# Substitutions in a minibinder against a molybdopterin synthase sulfur carrier subunit

The target is the molybdopterin synthase sulfur carrier subunit of a Planctomycetaceae bacterium.

Target sequence: MTLKIKLFAAAAQAIDSDHVRVACATPVTIPALKLLLIEQHPSLETILPYCRFAVDHEFISDDYAITADHELALIPPVSGG

Starting binder sequence: GLPPDIMVFLFDKNGEEVLSVLVIEIDKDGKLSPLIIGDSEEERKKLLPIFEKLKGKTMTVDEVVEAVKKLIKENNLNAVIDVN

Predicted structure:
């Protein structure tokens, strides 16, 4: 199945798109999702360790169970300042 | 190319953790699409004054930055603007 993740700022710039799609089974946690993202979208590798994930407008912890019916966003860190 | 966005990061009192973020996307016509993401409803509410002033408006990047700077000061927010 495919998750859609909304991208902003440096994350969106890294792949030249405001979203990314990742093939994965759900439920999935952040550590597993990060590995799949790097595998399927290597240009995210440098920034992904510093990004936070949000589900339905709320930041989530590493153990949150992400499913396909959630709105996903990837929030990069403050750039330089 | 990608549409520009502006991020407003709200920090805790010590400046150590990001509690919430206001993301402001600006479309090709200059129309703003603001979105708040945060740790809780309480933390997201702190950015509502900025969200409500920008929602549905048409503004340039420079106009948004100046409006946000003013609102951060007026609401005494521990926040940083990041333009992308």
């Amino acid at each position: 199945m495919t998750l859609k993740i909304k991208l902003f700022a440096a994350a969106a710039q890294a792949i030249d798109s405001d979203h990314v799609r990742v093939a994965c089974a759900t439920p999935v946690t952040i550590p597993a999702l990060k590995l799949l993202l790097i595998e399927q979208h290597p240009s995210l590798e440098t920034i992904l360790p510093y990004c936070r994930f949000a589900v339905d407008h709320e930041f989530i912890s590493d153990d949150y169970a992400i499913t396909a019916d959630h709105e996903l966003a990837l929030i990069p860190p403050v750039s330089g300042g | 190319g990608l549409p520009p966005d502006i991020m407003v990061f709200l920090f805790d009192k010590n400046g150590e953790e990001v509690l919430s973020v206001l993301v402001i996307e600006i479309d090709k016509d200059g129309k703003l699409s603001p979105l708040i993401i945060g740790d809780s409803e309480e933390e997201r509410k702190k950015l509502l004054p900025i969200f409500e002033k920008l929602k549905g408006k048409t503004m340039t990047v420079d106009e948004v930055v100046e409006a946000v700077k003013k609102l951060i000061k007026e609401n005494n927010l521990n926040a940083v603007i990041d333009v992308n």

All structures and outcomes are computed, not measured, so every verdict on binding is a judgement of a predicted interface.

## D82H

The binder substitution D82H has a negative predicted effect relative to the reference, the best design so far, which here is the starting sequence. D82, on the binder's fourth strand, hydrogen-bonds to target S79, including its backbone, whereas histidine only grazes that residue. A compact carboxylate probably accepts these bonds in a way the bulkier ring cannot. Aspartate stays.

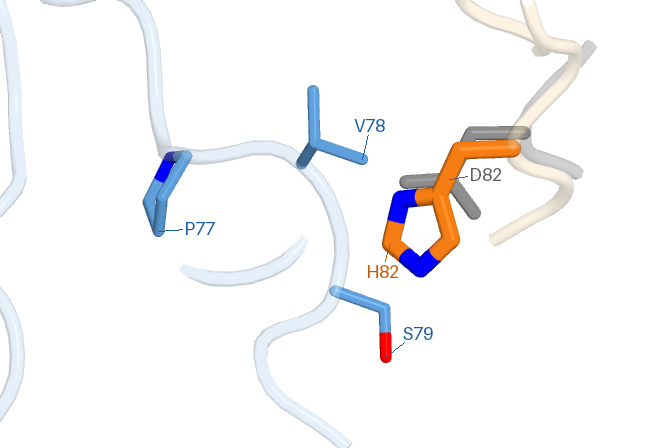
D82H beside target P77, V78 and S79, with the old side chain gray, the new one orange and the target's residues blue. Only one of the repeated predictions is pictured each time, with dashes for its possible hydrogen bonds; the discussion ignores those that don't recur across predictions.

## V18W and I37S

When V18W and I37S are combined, the modelled interface deteriorates severely. In the reference, the backbone of binder loop residue V18 hydrogen-bonds to target R52, and I37, on the third strand, nestles against target A54, H57, F59 and I75. The variant cannot be placed reliably, so its contacts are unknown. Losing the hydrophobic isoleucine is a plausible cause, but this pair cannot separate the two substitutions. Both are dropped.

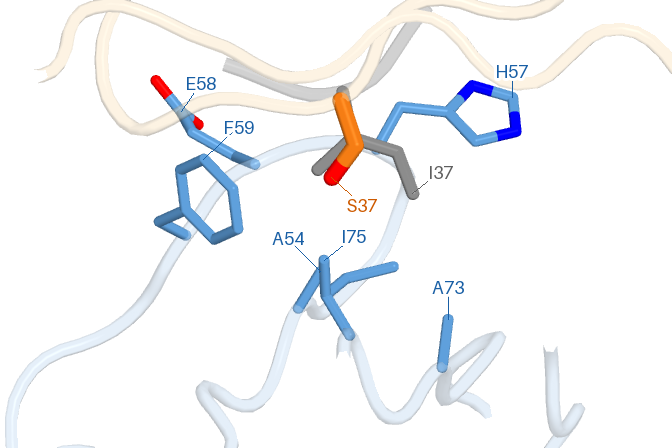
I37S, with the variant laid onto the earlier pose, near target A54, H57, E58, F59, A73 and I75.

## L35T

With L35T on the binder's third strand, the modelled interface improves. Leucine and threonine both rest against target H57, so the contacts do not explain the gain. Threonine favors strand conformations and may be a better neighbor for a polar imidazole. This variant becomes the reference.

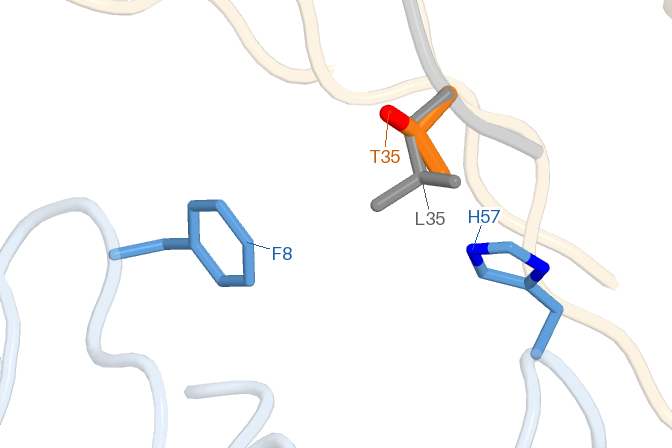
L35T near target F8 and H57.

## P34L

The predicted effect of P34L is negative. Neither residue at this third-strand position touches the target consistently, yet the binder adopts a different pose. Removing proline frees the backbone, which might contribute, but no direct contact accounts for the result. Proline is kept.

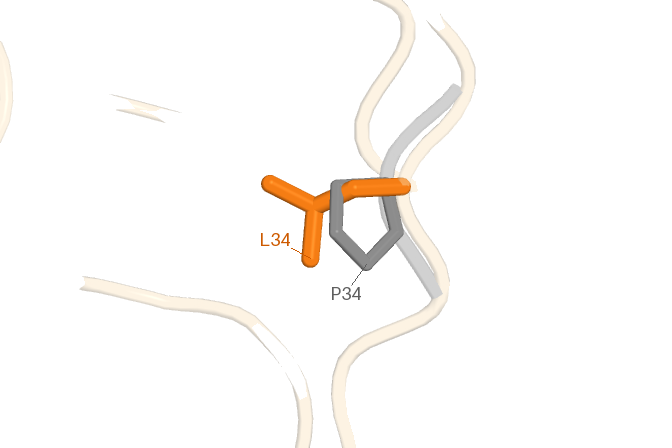
P34L, with the old binder laid onto the new pose and no target residue close enough to draw.

## L2I

L2I leaves the modelled interface essentially unchanged. In the binder's N-terminal loop, both isomers lie against target A12, D16 and S17, suggesting that this edge of the site is indifferent to where the side chain branches. The reference retains leucine.

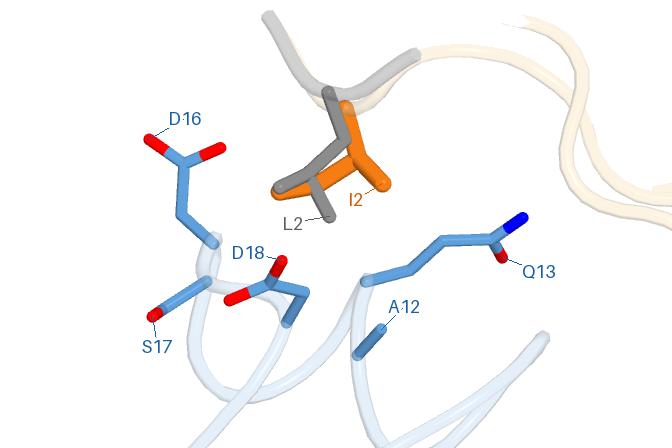
L2I beside target A12, Q13, D16, S17 and D18.

## D5T

For D5T, on the binder's first strand, the predicted effect is positive. Aspartate hydrogen-bonds to the backbone of target A9, while threonine gives up that bond and leans on the alanine instead. A neutral, methyl-bearing side chain may suit this nonpolar spot better than a charge that is costly to strip of water. T5 joins T35 in the reference.

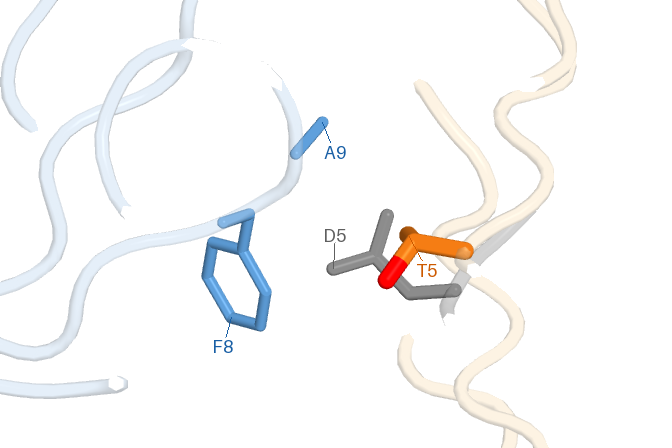
D5T next to target F8 and A9.

## V23I and D39T

Together, V23I and D39T improve the modelled interface. On the binder's second strand, I23 keeps valine's contact with target F8 and offers the ring a little more hydrocarbon. In the loop after the third strand, T39 surrenders aspartate's salt bridge to target R52 and merely brushes R52, E58 and F59. Binder I37 also regains a contact with target A54.

Fuller packing, or less negative charge near target E58, could be responsible, but neither substitution can be credited alone. Both are carried forward.

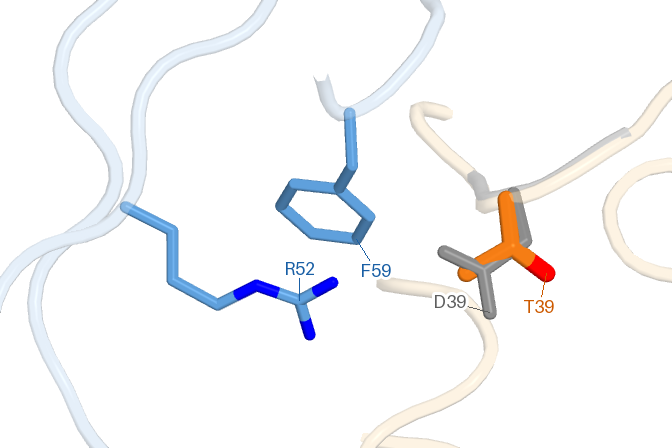
D39T near target R52 and F59.

## N75H

N75H is neutral in its predicted effect. The position lies on the binder's second helix, where neither side chain engages the target. Binder F11 loses contact with target V78, apparently at little cost. The substitution is not adopted.

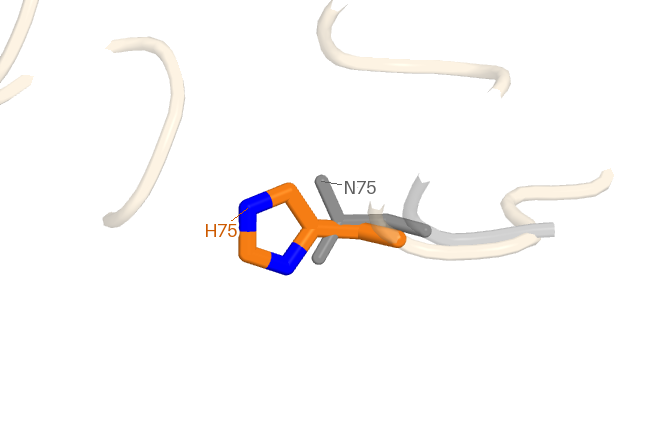
N75H, with no target residue close enough to draw.

## P34L on the updated reference

Introduced into the current reference, P34L makes no appreciable difference to the modelled interface. Again, neither residue holds a contact with the target. The earlier penalty therefore seems to depend on the surrounding sequence or the pose, and does not show a strict need for proline. P34 nevertheless remains.

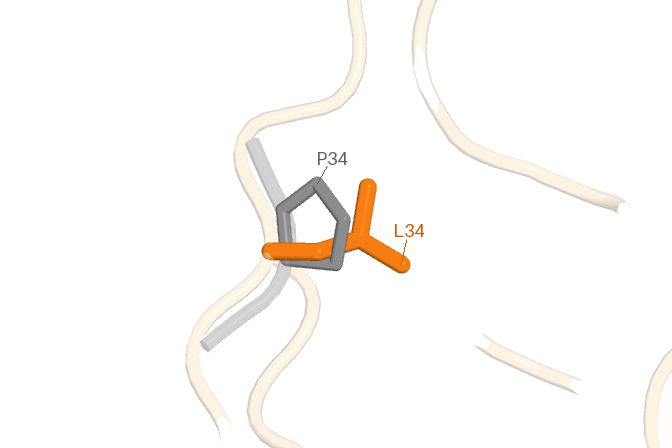
P34L in the updated reference, with no target residue near enough to show.

## V68A

The modelled interface is about the same with V68A. Both residues sit on the binder's second helix without a lasting target contact, so the smaller side chain takes nothing directly from the interface. Valine is retained.

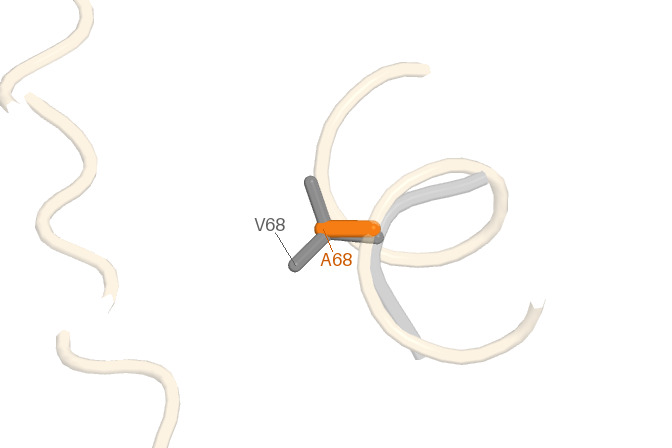
V68A, with no target residue within drawing range.

## F9Y

F9Y has a negligible predicted effect. On the binder's first strand, tyrosine preserves phenylalanine's packing against target P77 and V78 and adds hydrogen bonds to the backbone of P76 and P77. These may only repay the hydroxyl's lost bonds to water, leaving the ring as the useful part. The reference keeps F9.

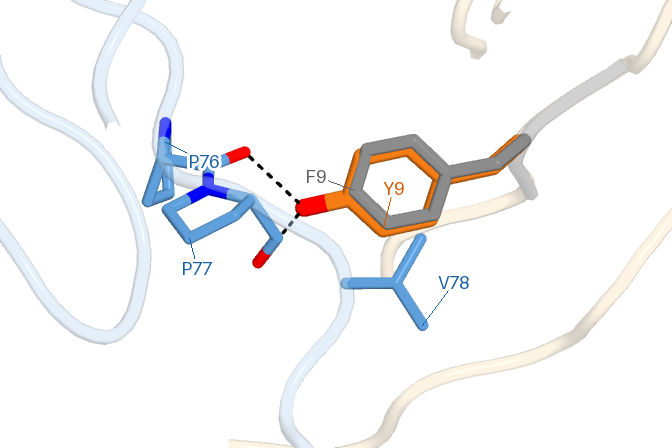
F9Y against target P76, P77 and V78.

## V18D

The modelled interface deteriorates with V18D. This binder loop residue keeps its backbone hydrogen bond to target R52 and gains a salt bridge with it, so the contacts alone would suggest the opposite. An exposed ion pair may be worth too little to offset desolvation or a change in the loop's preferred shape. Valine stays.

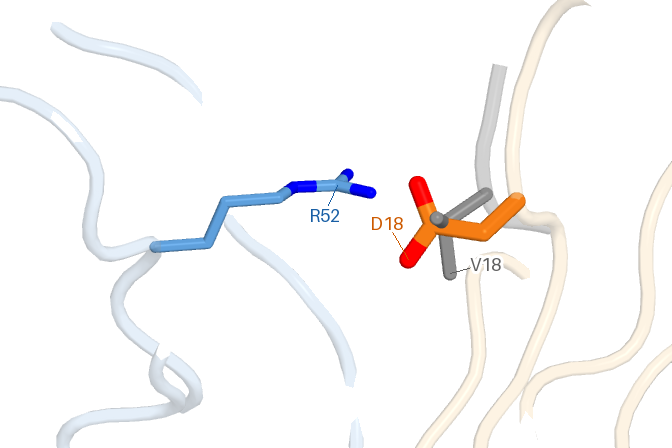
V18D beside target R52.

## I36R

With I36R, the predicted effect is again neutral. Either side chain on the binder's third strand only skims target H57, and the new charge finds no partner on the target. The contact between binder F11 and target V78 lapses here too. I36 is kept.

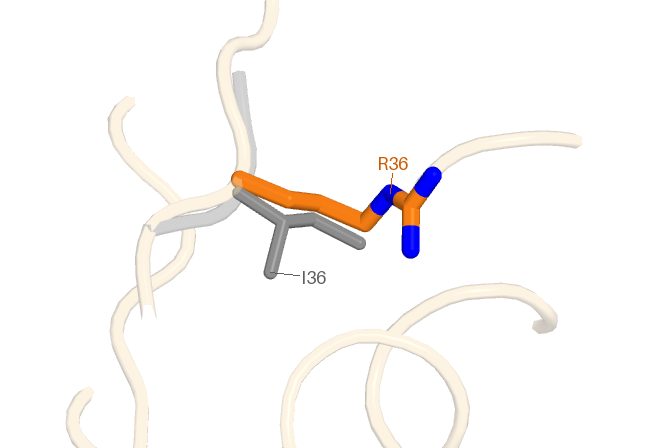
I36R, with no target residue close enough to draw.

## I37S

On its own, I37S has a strongly negative predicted effect. Binder I37 fills the patch formed by target A54, H57, F59 and I75, whereas serine makes no persistent contact and the binder takes another pose. A small polar residue evidently cannot replace this hydrophobic anchor. The loss could suffice to explain the earlier result with V18W, although tryptophan's own effect remains unknown. The variant is discarded.

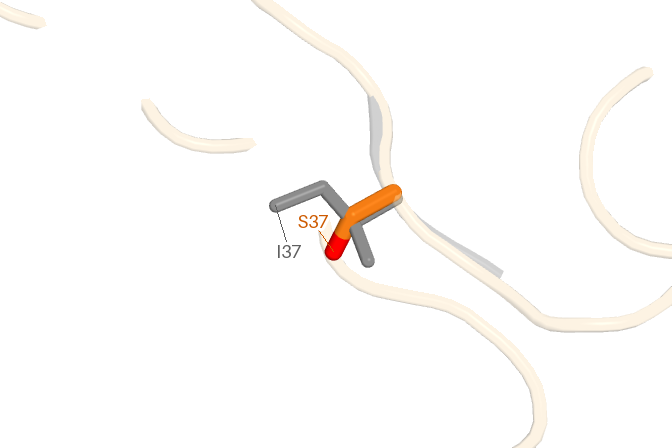
I37S, with the old binder laid onto the new pose and no target residue close enough to draw.

## M7F

M7F causes the modelled interface to deteriorate. Methionine, on the binder's first strand, fits against target A9 and P76, and phenylalanine reaches F8 as well. Binder I37 gains a contact with target E58, but L2 parts from target D16 and S17, and T5 from A9. The rigid ring may push the binder's N-terminal segment away where flexible methionine lets it settle. M7 remains.

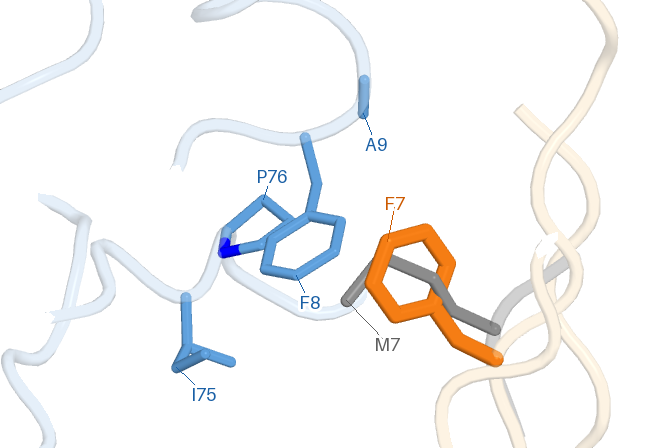
M7F among target F8, A9, I75 and P76.

## S20W and I23M

Pairing S20W with I23M on the binder's second strand makes the modelled interface deteriorate sharply. Tryptophan, like serine, has only a glancing contact with target F59, while methionine keeps the contact with target F8 and extends to I75. Binder V21 now meets target F59 and I75, and I37 meets E58. However, binder F11 leaves target V78, and R44 loses its hydrogen bond to the backbone of target H57.

The extra bulk may unsettle the fit, though the contacts explain the size of the loss poorly and cannot assign it to either substitution. Neither is kept.

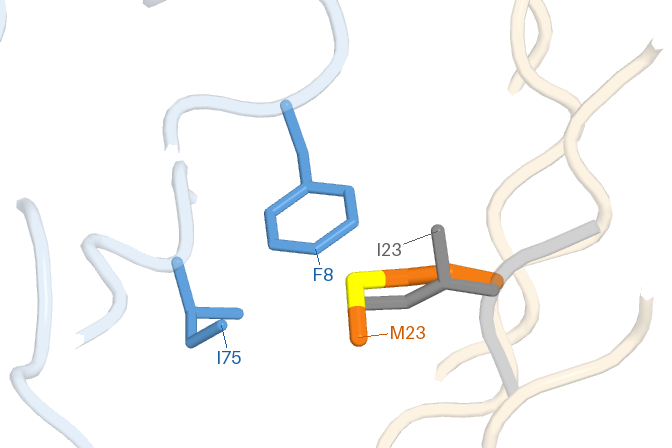
I23M near target F8 and I75.

## R44E

Reversing the charge with R44E, on the binder's first helix, has a negative predicted effect. Arginine donates a hydrogen bond to the backbone of target H57 and, in the starting design, forms a salt bridge with target E58. Glutamate loses the hydrogen bond and places a like charge near E58, which probably repels it. Arginine is retained.

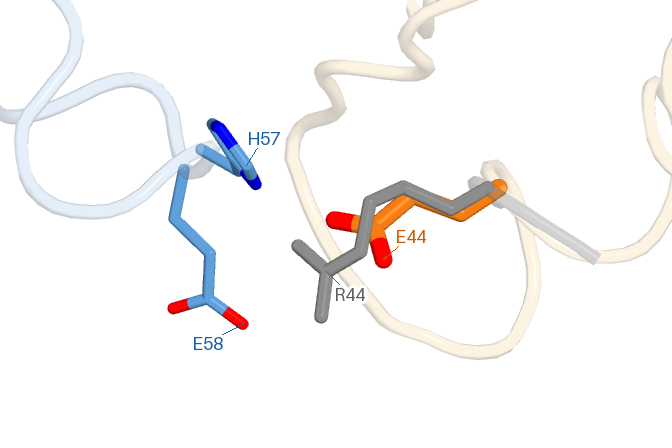
R44E near target H57 and E58.

## The resulting design

The best design overall carries D5T, V23I, L35T and D39T. Its modelled interface is greatly improved over the starting one and is predicted with confidence.

Final binder sequence: GLPPTIMVFLFDKNGEEVLSVLIIEIDKDGKLSPTIIGTSEEERKKLLPIFEKLKGKTMTVDEVVEAVKKLIKENNLNAVIDVN

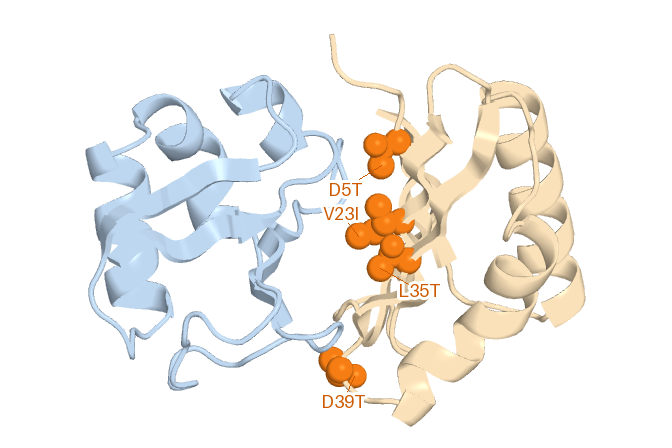
The whole final complex, with the target pale blue, the binder pale orange and the side chains that differ from the start as orange spheres.

## What the target wants from a binder

The predictions favor, above all, a hydrophobic side chain such as isoleucine at binder position 37, set against target A54, H57, F59 and I75. Beside it, binder G38 pairs backbone to backbone with target H57 and F59. Further packing comes from binder I23 on target F8, flexible M7 on A9 and P76, phenylalanine or tyrosine at position 9 on P77 and V78, and leucine or isoleucine at position 2 on A12, D16 and S17. Threonine is preferred to the starting residue at binder positions 5 and 35, while T39 is supported only alongside I23.

The favored polar contacts are those of binder D82 with target S79 and binder R44 with the backbone of target H57. The salt bridge from binder E25 to target K6 persists but is untested.

The models argue against serine at binder position 37, phenylalanine at 7, histidine at 82, an acid at 18 or 44, and W20 combined with M23. An added hydrogen bond, salt bridge or ring contact does not in itself raise predicted binding, and substitutions away from the interface bring no predicted gain.